Residue replacements in a minibinder for a streptococcal DUF1934 protein

The target is a DUF1934 domain-containing protein from Streptococcus.

Target sequence: MKITIKNKIQMGSETELIHEEHQGELTIKGDYHYLVYQNEEAEKVVLKFKLDELLMTRFSKPQSLMRFVANELALCSIPTPMGTQKMVTKTHHFELSQDVLTLSYELLPHAESEDALATYQISISWL

Starting binder sequence: MTELQVLAVLFGVAGGTNRKKAAVTRKMIRRVEAEGDDSEETKELLEHMYRQLAYYEEKAAKN

Folding the sequences together gives this model.
């Protein structure tokens, strides 16, 4: 099945648009949807989500973990050349429909941060 | 632009590959250099961004 990911990233006055298309599979178990695909570098990506929560795991070495919870803060683990960084998502909009998941969020260095580093609008579809 | 700001842009690419992260990093370097700021803070930021670029380029080449 085709998985389409669009991400609009805003940082100050700059906007970056990312568009990805992948072949993958959807599995539904209980409340959760599992979208699984390999990216262009043959790394496995698992999107695990339900009505109000998304966990994105990228199986790189080391792993990347991003968690999003509707209207709440959540932790992320981001690999960098200087080690794995812990950051925080703050999710503002989260909407799951039959074949599309959309959310908007901010990425923060800490839970107590007042200023967002960037803002994001992401759309994930599986038709 | 701080190190964390660069990471935020790179990390926001859902499922993003090292090649895509390198491309975004290179774009951000060009933007910072185009501002023409000679401050010590900007020089340190650019040094960090070039290290990140090399990291992602090396990772992308091993695929």
């Amino acid at each position: 099945m085709k998985i389409t990911i669009k991400n609009k990233i805003q940082m100050g006055s700059e906007t970056e648009l990312i568009h990805e298309e992948h072949q993958g599979e959807l599995t539904i178990k209980g409340d959760y949807h599992y979208l699984v695909y390999q990216n262009e570098e043959a790394e496995k990506v698992v999107l695990k989500f339900k009505l109000d929560e998304l966990l994105m795991t990228r199986f790189s070495k080391p792993q990347s973990l991003m968690r999003f919870v509707a209207n709440e803060l959540a932790l992320c683990s981001i690999p960098t050349p200087m080690g794995t960084q812990k950051m925080v998502t703050k999710t503002h909009h989260f909407e799951l429909s039959q074949d599309v998941l959309t959310l908007s969020y901010e990425l923060l260095p800490h839970a107590e941060s007042e200023d967002a580093l960037a803002t994001y609008q992401i759309s994930i579809s599986w038709l | 632009m701080t190190e964390l700001q660069v990471l935020a842009v790179l990390f926001g690419v859902a499922g993003g590959t090292n090649r895509k992260k390198a491309a975004v990093t290179r774009k951000m370097i060009r933007r910072v250099e185009a501002e023409g700021d000679d401050s010590e803070e900007t020089k340190e930021l650019l040094e960090h961004m070039y290290r990140q670029l090399a990291y992602y380029e090396e990772k992308a080449a091993k695929n």

All structures and binding effects here are computed rather than measured, and may be mistaken.

The first variant is L4V+Q52L, in the binder's first and third helices. The starting design has no reliably modelled position on the target, so neither old residue has contacts to describe. Under this variant, interaction with the target is predicted to be essentially unaffected. The binder still finds no definite placement, and the starting design remains the current lead.

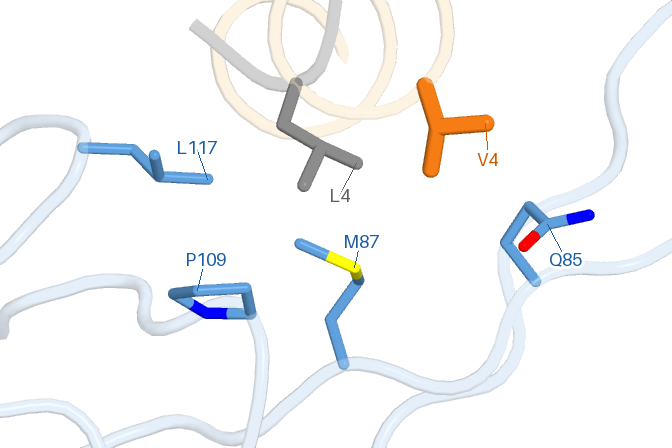
L4V is shown near target Q85, M87, P109 and L117, with the old side chain gray, the new one orange and target residues blue. Here and below, any dashes link polar atoms that lie close in one sampled model; the text counts only contacts that most of the models share.

G15H puts a side chain on a glycine with no known contacts, in the loop after the first helix. In silico, G15H should raise affinity for the target. The binder now adopts a credible pose, with H15 resting against target M56. The ring may supply an anchor, and replacing glycine may also restrain the loop. This variant becomes the current lead.

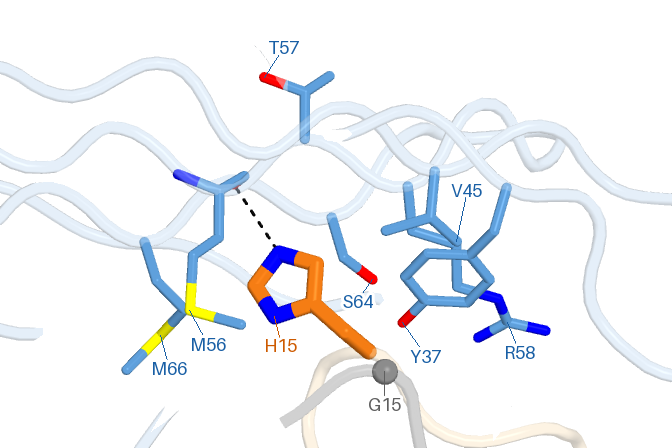
G15H is shown with target Y37, V45, M56, R58 and M66.

H15W exchanges that histidine, which lies against target M56, for a larger double ring. The binder with H15W is expected to bind less avidly than the current lead. Its placement becomes uncertain again, suggesting that tryptophan is too bulky or lacks the polar groups this site needs. H15 stays.

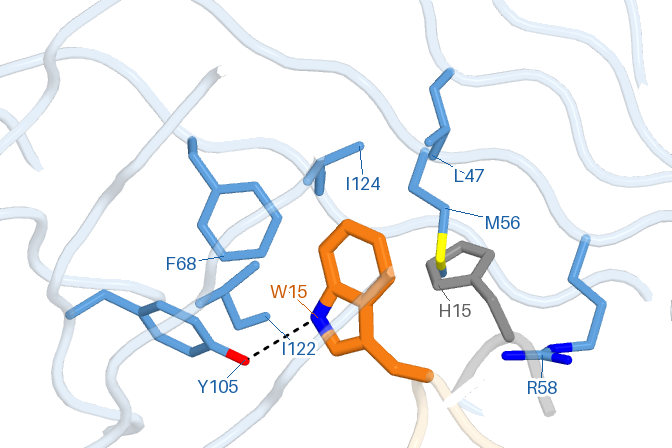
H15W is shown among target L47, M56, F68, Y105 and I122.

A14K+E35N+Y56R alters the loop and two helices. Binder A14 touches target M66, binder E35 sits near the similarly charged target E14, and binder Y56 hydrogen-bonds to the backbone of target P79. Under this variant, interaction is predicted to be strongly disfavoured. No dependable pose remains. Charged side chains may suit the sites at 14 and 56 poorly, outweighing any relief of repulsion at 35, but the three effects cannot be separated.

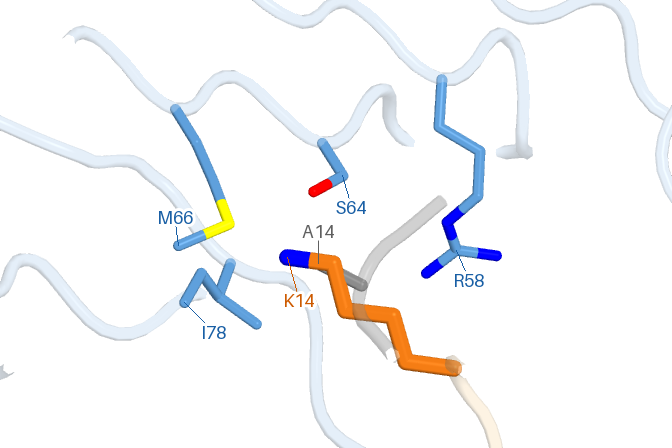
A14K is shown with target R58, S64, M66 and I78.

In Q5F+Y55T+K59M, the old glutamine meets target M11, the tyrosine lies against target T80 and P81, and the lysine grazes target K61. In silico, these replacements should lower affinity. The binder shifts, and F5 spreads across target M11, E14, T15 and E16, while T55 hardly reaches P81 and M59 has no lasting partner. Binder K20 gains a hydrogen bond to the backbone of target H19, but binder L4 and L7 let go of target L117, Q85 and M87. The new contacts apparently do not repay those losses.

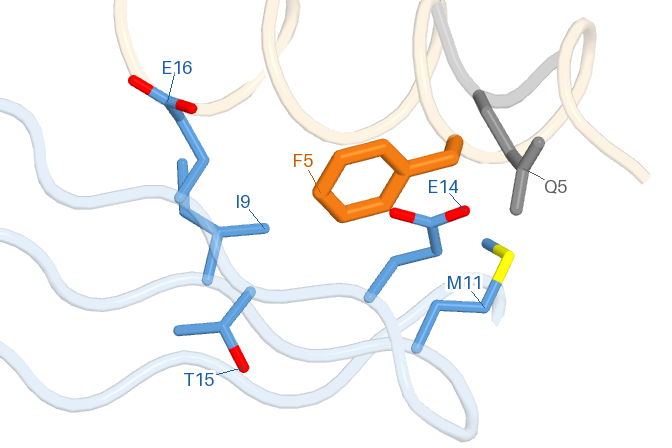
Q5F is shown with target M11, E14, T15 and E16, with the old binder laid onto the new pose.

R19K+K21L changes the second helix, where binder R19 hydrogen-bonds through its backbone to target E41 and binder K21 lies near the positive target R58. This binder is expected to bind more avidly than the current lead. K19 keeps the backbone bond, and L21 only brushes R58. Relief of charge repulsion is a likelier explanation than new packing, although neither replacement is tested alone. Both are carried forward.

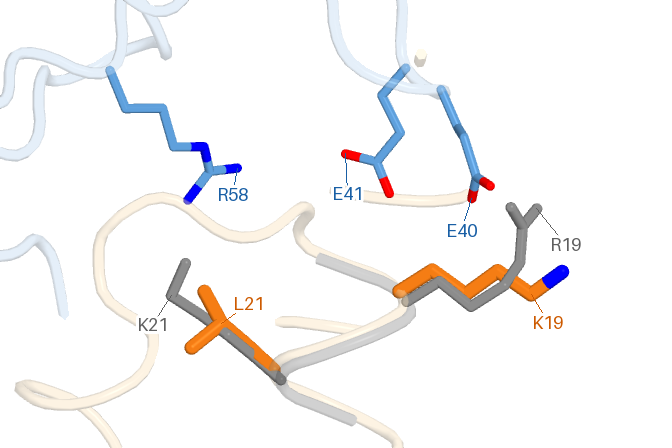
R19K+K21L is shown with target E40, E41 and R58.

F11V+G12N+L21F comes next. Binder F11 nestles among target M66, C76, S77, I78, Q85, M87 and L107, the backbone of binder G12 hydrogen-bonds to target N7, and binder L21 skims target R58. Interaction is predicted to be strongly disfavoured, and the binder can no longer be placed with confidence. Valine may underfill the largely hydrophobic pocket, or asparagine may crowd a spot where glycine allows close approach. A cost from F21 is also possible.

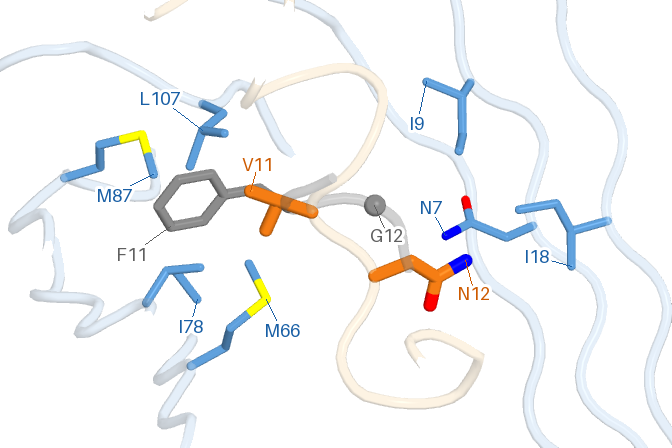
F11V+G12N is shown with target N7, I9, M66, I78, M87 and L107.

F11M+T17S+Q52I replaces the same pocket phenylalanine, a loop threonine lying along target N39, E40 and E41, and a glutamine that just reaches target P81. In silico, this combination should raise affinity greatly. Binder M11 retains the pocket contacts except target M66, S17 adds a hydrogen bond to target E40, and I52 settles against target P81 and M82. Binder K19 also gains contact with E40, while binder L10 eases away from target I78. A flexible pocket residue, a well-placed hydroxyl and added hydrophobic contact could each contribute. All three replacements enter the current lead.

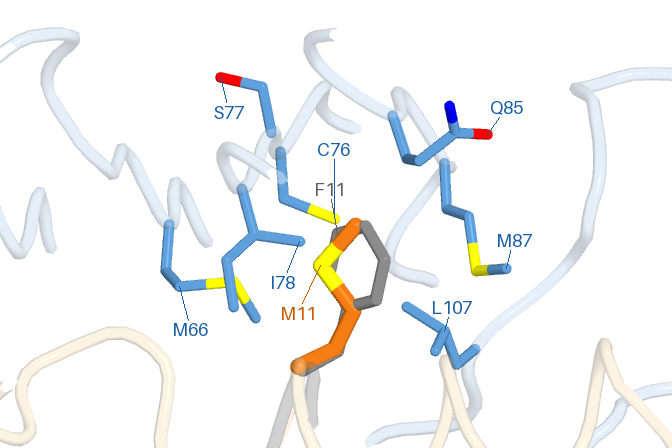
F11M is shown among target M66, C76, I78, Q85, M87 and L107.

In Q5M+L10V+K20Y, binder Q5 starts against target M11, L10 lightly touches target I78, and K20 skims target I18, H19 and E20. This binder is expected to bind less avidly than the current lead. M5 lies instead against target P109, A116 and L117, V10 has no consistent contact, and Y20 rests on target I18 and E20. Binder A8 loses its backbone hydrogen bond to target Y120, so the added packing may come at the price of a less well-seated first helix.

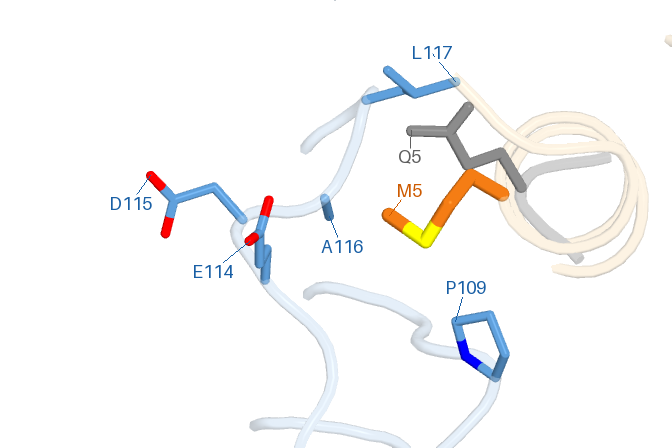
Q5M is shown near target P109, A116 and L117, with the old binder superimposed on the new pose.

V9A+A60L shrinks a valine that touches target M11 and enlarges an alanine at the edge of target E41. Under this variant, interaction is predicted to be strongly disfavoured. A9 still meets target M11, L60 presses against E41, and a few contacts change elsewhere. Leucine is a poor partner for a carboxylate, but the contacts do not explain so large a drop.

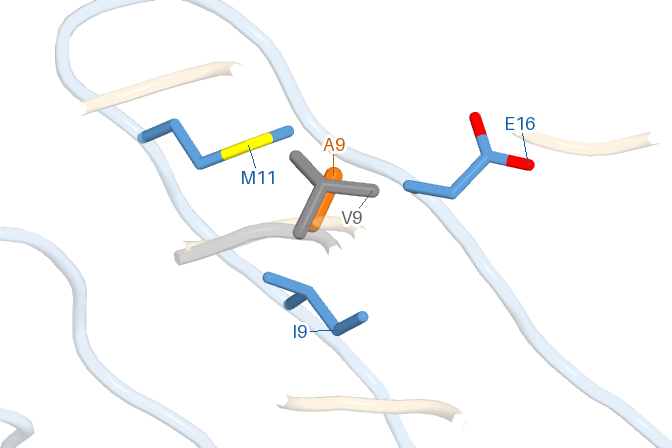
V9A is shown with target I9, M11 and E16.

H15Y replaces a histidine that, in the current lead, touches target I5 and M56 and hydrogen-bonds to target E20. In silico, H15Y should lower affinity. Tyrosine keeps M56 and reaches target I122, but bonds to target N7 in place of E20. The first helix gains backbone hydrogen bonds while losing several side-chain contacts. As with tryptophan, the larger ring seems to fit less well than histidine.

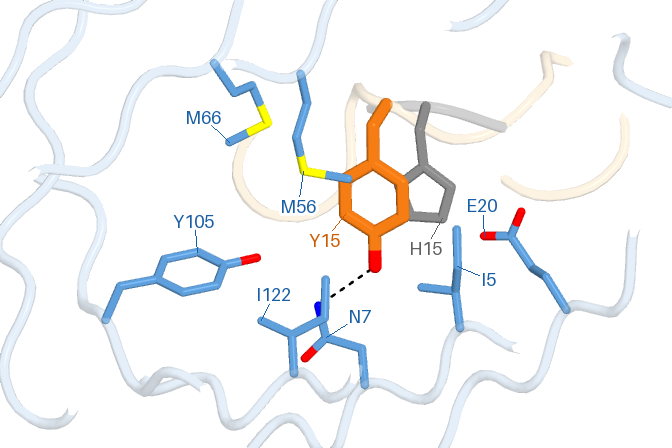
H15Y is shown with target I5, N7, E20, M56 and I122.

M11F+H15M+S17T restores the starting residues in the pocket and beside target E40, and puts methionine in place of the histidine bonded to target E20. This binder is expected to bind far less avidly than the current lead. F11 now contacts only target I78 and T80, M15 lies against target M56 and R58, and the hydrogen bonds to E20 and E40 are gone. Phenylalanine filled the pocket in an earlier design, so its fit probably depends on the neighbouring loop.

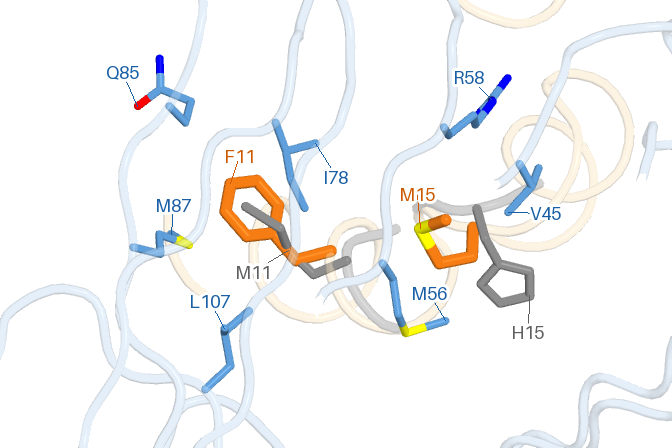
M11F+H15M is shown with target M56, R58, I78, M87 and L107.

H15M+L21V pairs that histidine replacement with shortening of a leucine that grazes target R58 and I78. Interaction is predicted to be strongly disfavoured. M15 finds hydrophobic neighbours in target M56, M66, F68 and I122 but makes no bond to E20, and V21 has no stable contact. Binder L4, Q5 and L7 also lose contacts. Hydrophobic packing alone may be no substitute for histidine's polar bond, though L21V could share the cost.

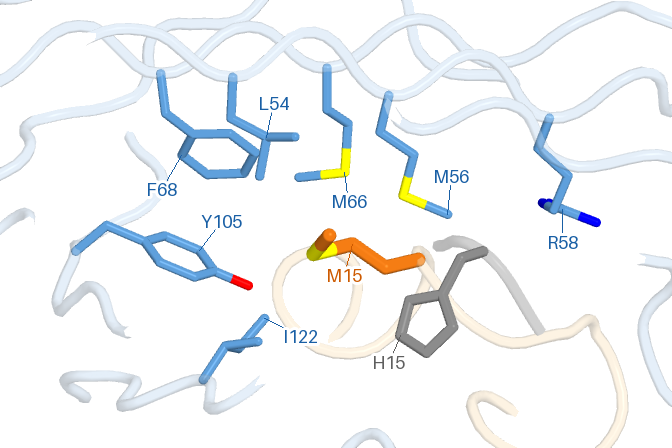
H15M is shown among target M56, M66, F68, Y105 and I122.

Q5I+A8M changes the glutamine against target M11 and an alanine that touches target L117 and hydrogen-bonds through its backbone to target Y120. In silico, the pair should lower affinity. I5 moves to L117, while M8 keeps the backbone bond and reaches target M87 and P109. Binder L4 and L7 lose their former partners, suggesting that the new side chains displace existing packing.

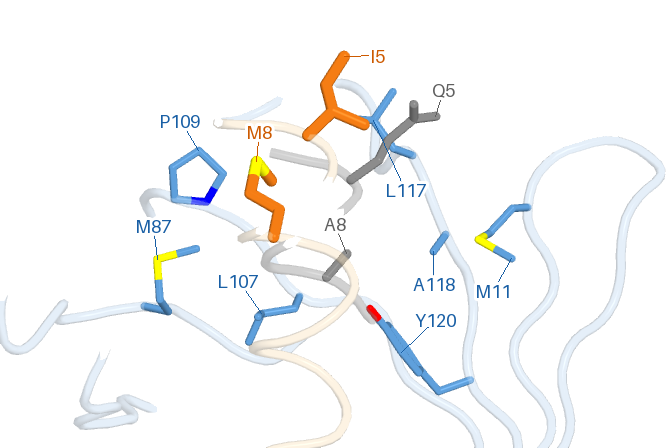
Q5I+A8M is shown with target M11, M87, P109, L117 and Y120.

S17D replaces the serine that lies along target N39, E40 and E41 and hydrogen-bonds to E40. The binder with S17D is expected to bind far less avidly than the current lead. Aspartate loses that bond and brings a negative charge close to both glutamates, and binder K19 also parts from E40. Because this replacement comes alone, it points clearly to a site that rejects aspartate, most likely through charge repulsion.

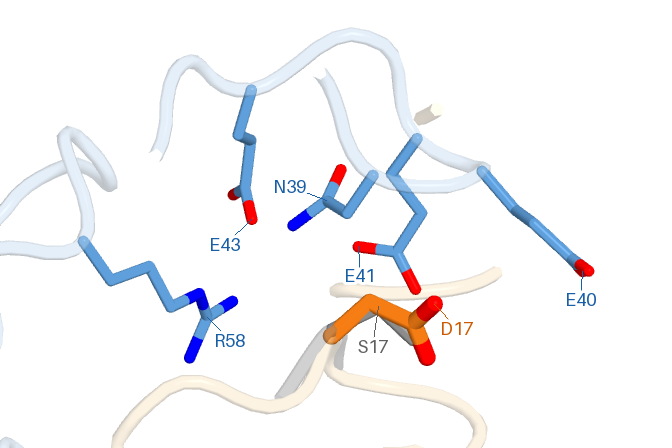
S17D is shown with target N39, E40, E41, E43 and R58.

S17Y+K59L changes the same serine and a lysine that now hydrogen-bonds to the backbone of target K61. Under this variant, interaction is predicted to be strongly disfavoured. Y17 preserves the serine's contacts, including the bond to E40, but L59 has no regular partner and the first helix rearranges its contacts. The bulk at 17, the lost bond at 59, or both may be responsible.

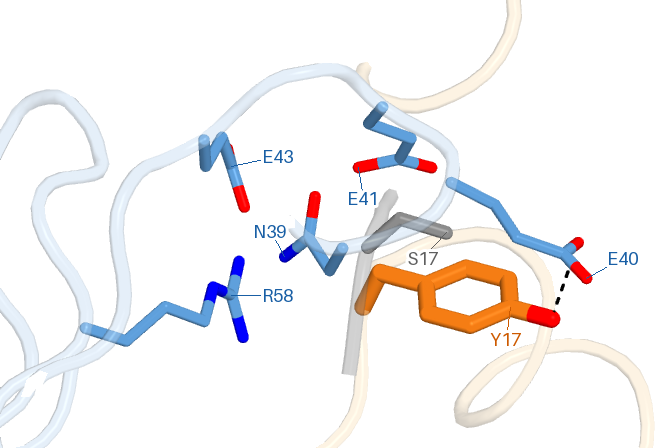
S17Y is shown beside target N39, E40 and E41.

Y55M replaces the third-helix tyrosine lying on target T80 and P81. In silico, Y55M should not appreciably alter affinity. Methionine keeps contact with P81, while the first helix gains some contacts and loses others. An aromatic ring therefore seems dispensable if the side chain still covers the proline. The current lead retains Y55.

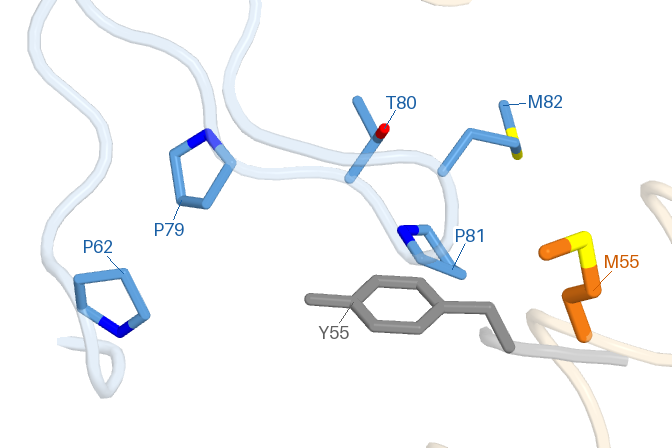
Y55M is shown with target P62, P79, T80, P81 and M82.

V9Y+L21R replaces the valine against target M11 and the leucine just within reach of target R58 and I78. This binder is expected to bind far less avidly than the current lead. Y9 touches target I9, M11 and E16, and R21 meets I78 and hydrogen-bonds to target S64. However, R21 returns a positive charge to the vicinity of R58, and binder A14 loses its own backbone bond to S64. Repulsion would agree with the earlier result for R19K+K21L, although the bulkier Y9 may also matter.

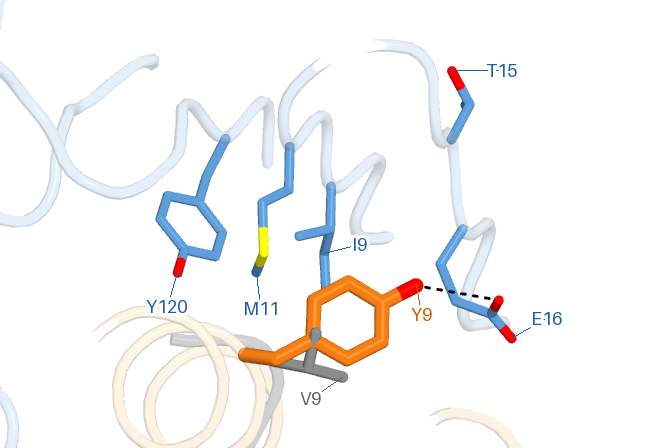
V9Y is shown with target I9, M11, T15, E16 and Y120.

The best design overall carries F11M+G15H+T17S+R19K+K21L+Q52I. It has a confidently modelled interface and is predicted to bind far better than the starting design.

Final binder sequence: MTELQVLAVLMGVAHGSNKKLAAVTRKMIRRVEAEGDDSEETKELLEHMYRILAYYEEKAAKN

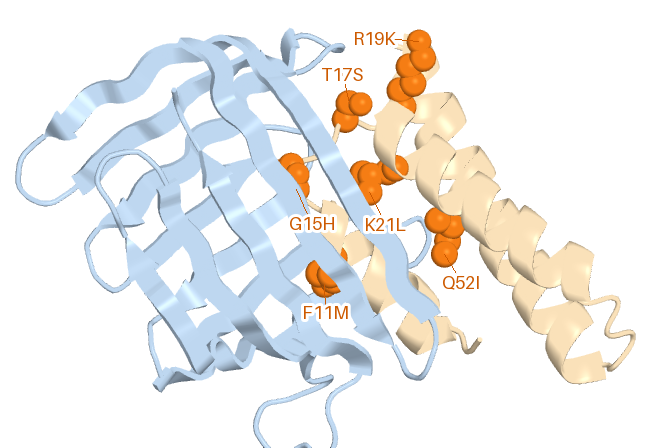
The whole final complex is shown with the target pale blue, the binder pale orange and side chains that differ from the start as orange spheres.

The predictions favour an interface centred on the binder's first helix and the following loop. Position 11 suits a sizeable hydrophobic side chain, methionine in the best design, for the pocket around target I78, M87 and L107. Binder L4, Q5, L7 and V9 pack alongside it, and the small A8, G12, A14 and G16 make backbone hydrogen bonds. Histidine at 15 has the most direct support, outperforming glycine, tryptophan and tyrosine in single replacements, probably because it both packs against target M56 and bonds to target E20. Position 17 suits a small, neutral hydrogen-bond donor beside target E40 and E41, with binder N18 and K19 adding bonds to E41.

Around this core, the predictions favour an uncharged residue at binder position 21, near target R58, and hydrophobic side chains at 52 and 55 over target P81 and its neighbours. Binder K27 and R31 form salt bridges with target E16, and Y56 and K59 bond to the target backbone, though none of these four is tested alone. The clearest things to avoid are negative charge at 17 and larger rings at 15. Combined replacements also argue against positive charge at 21, a short side chain at 11, and added bulk on the first helix that gains contacts by displacing existing ones.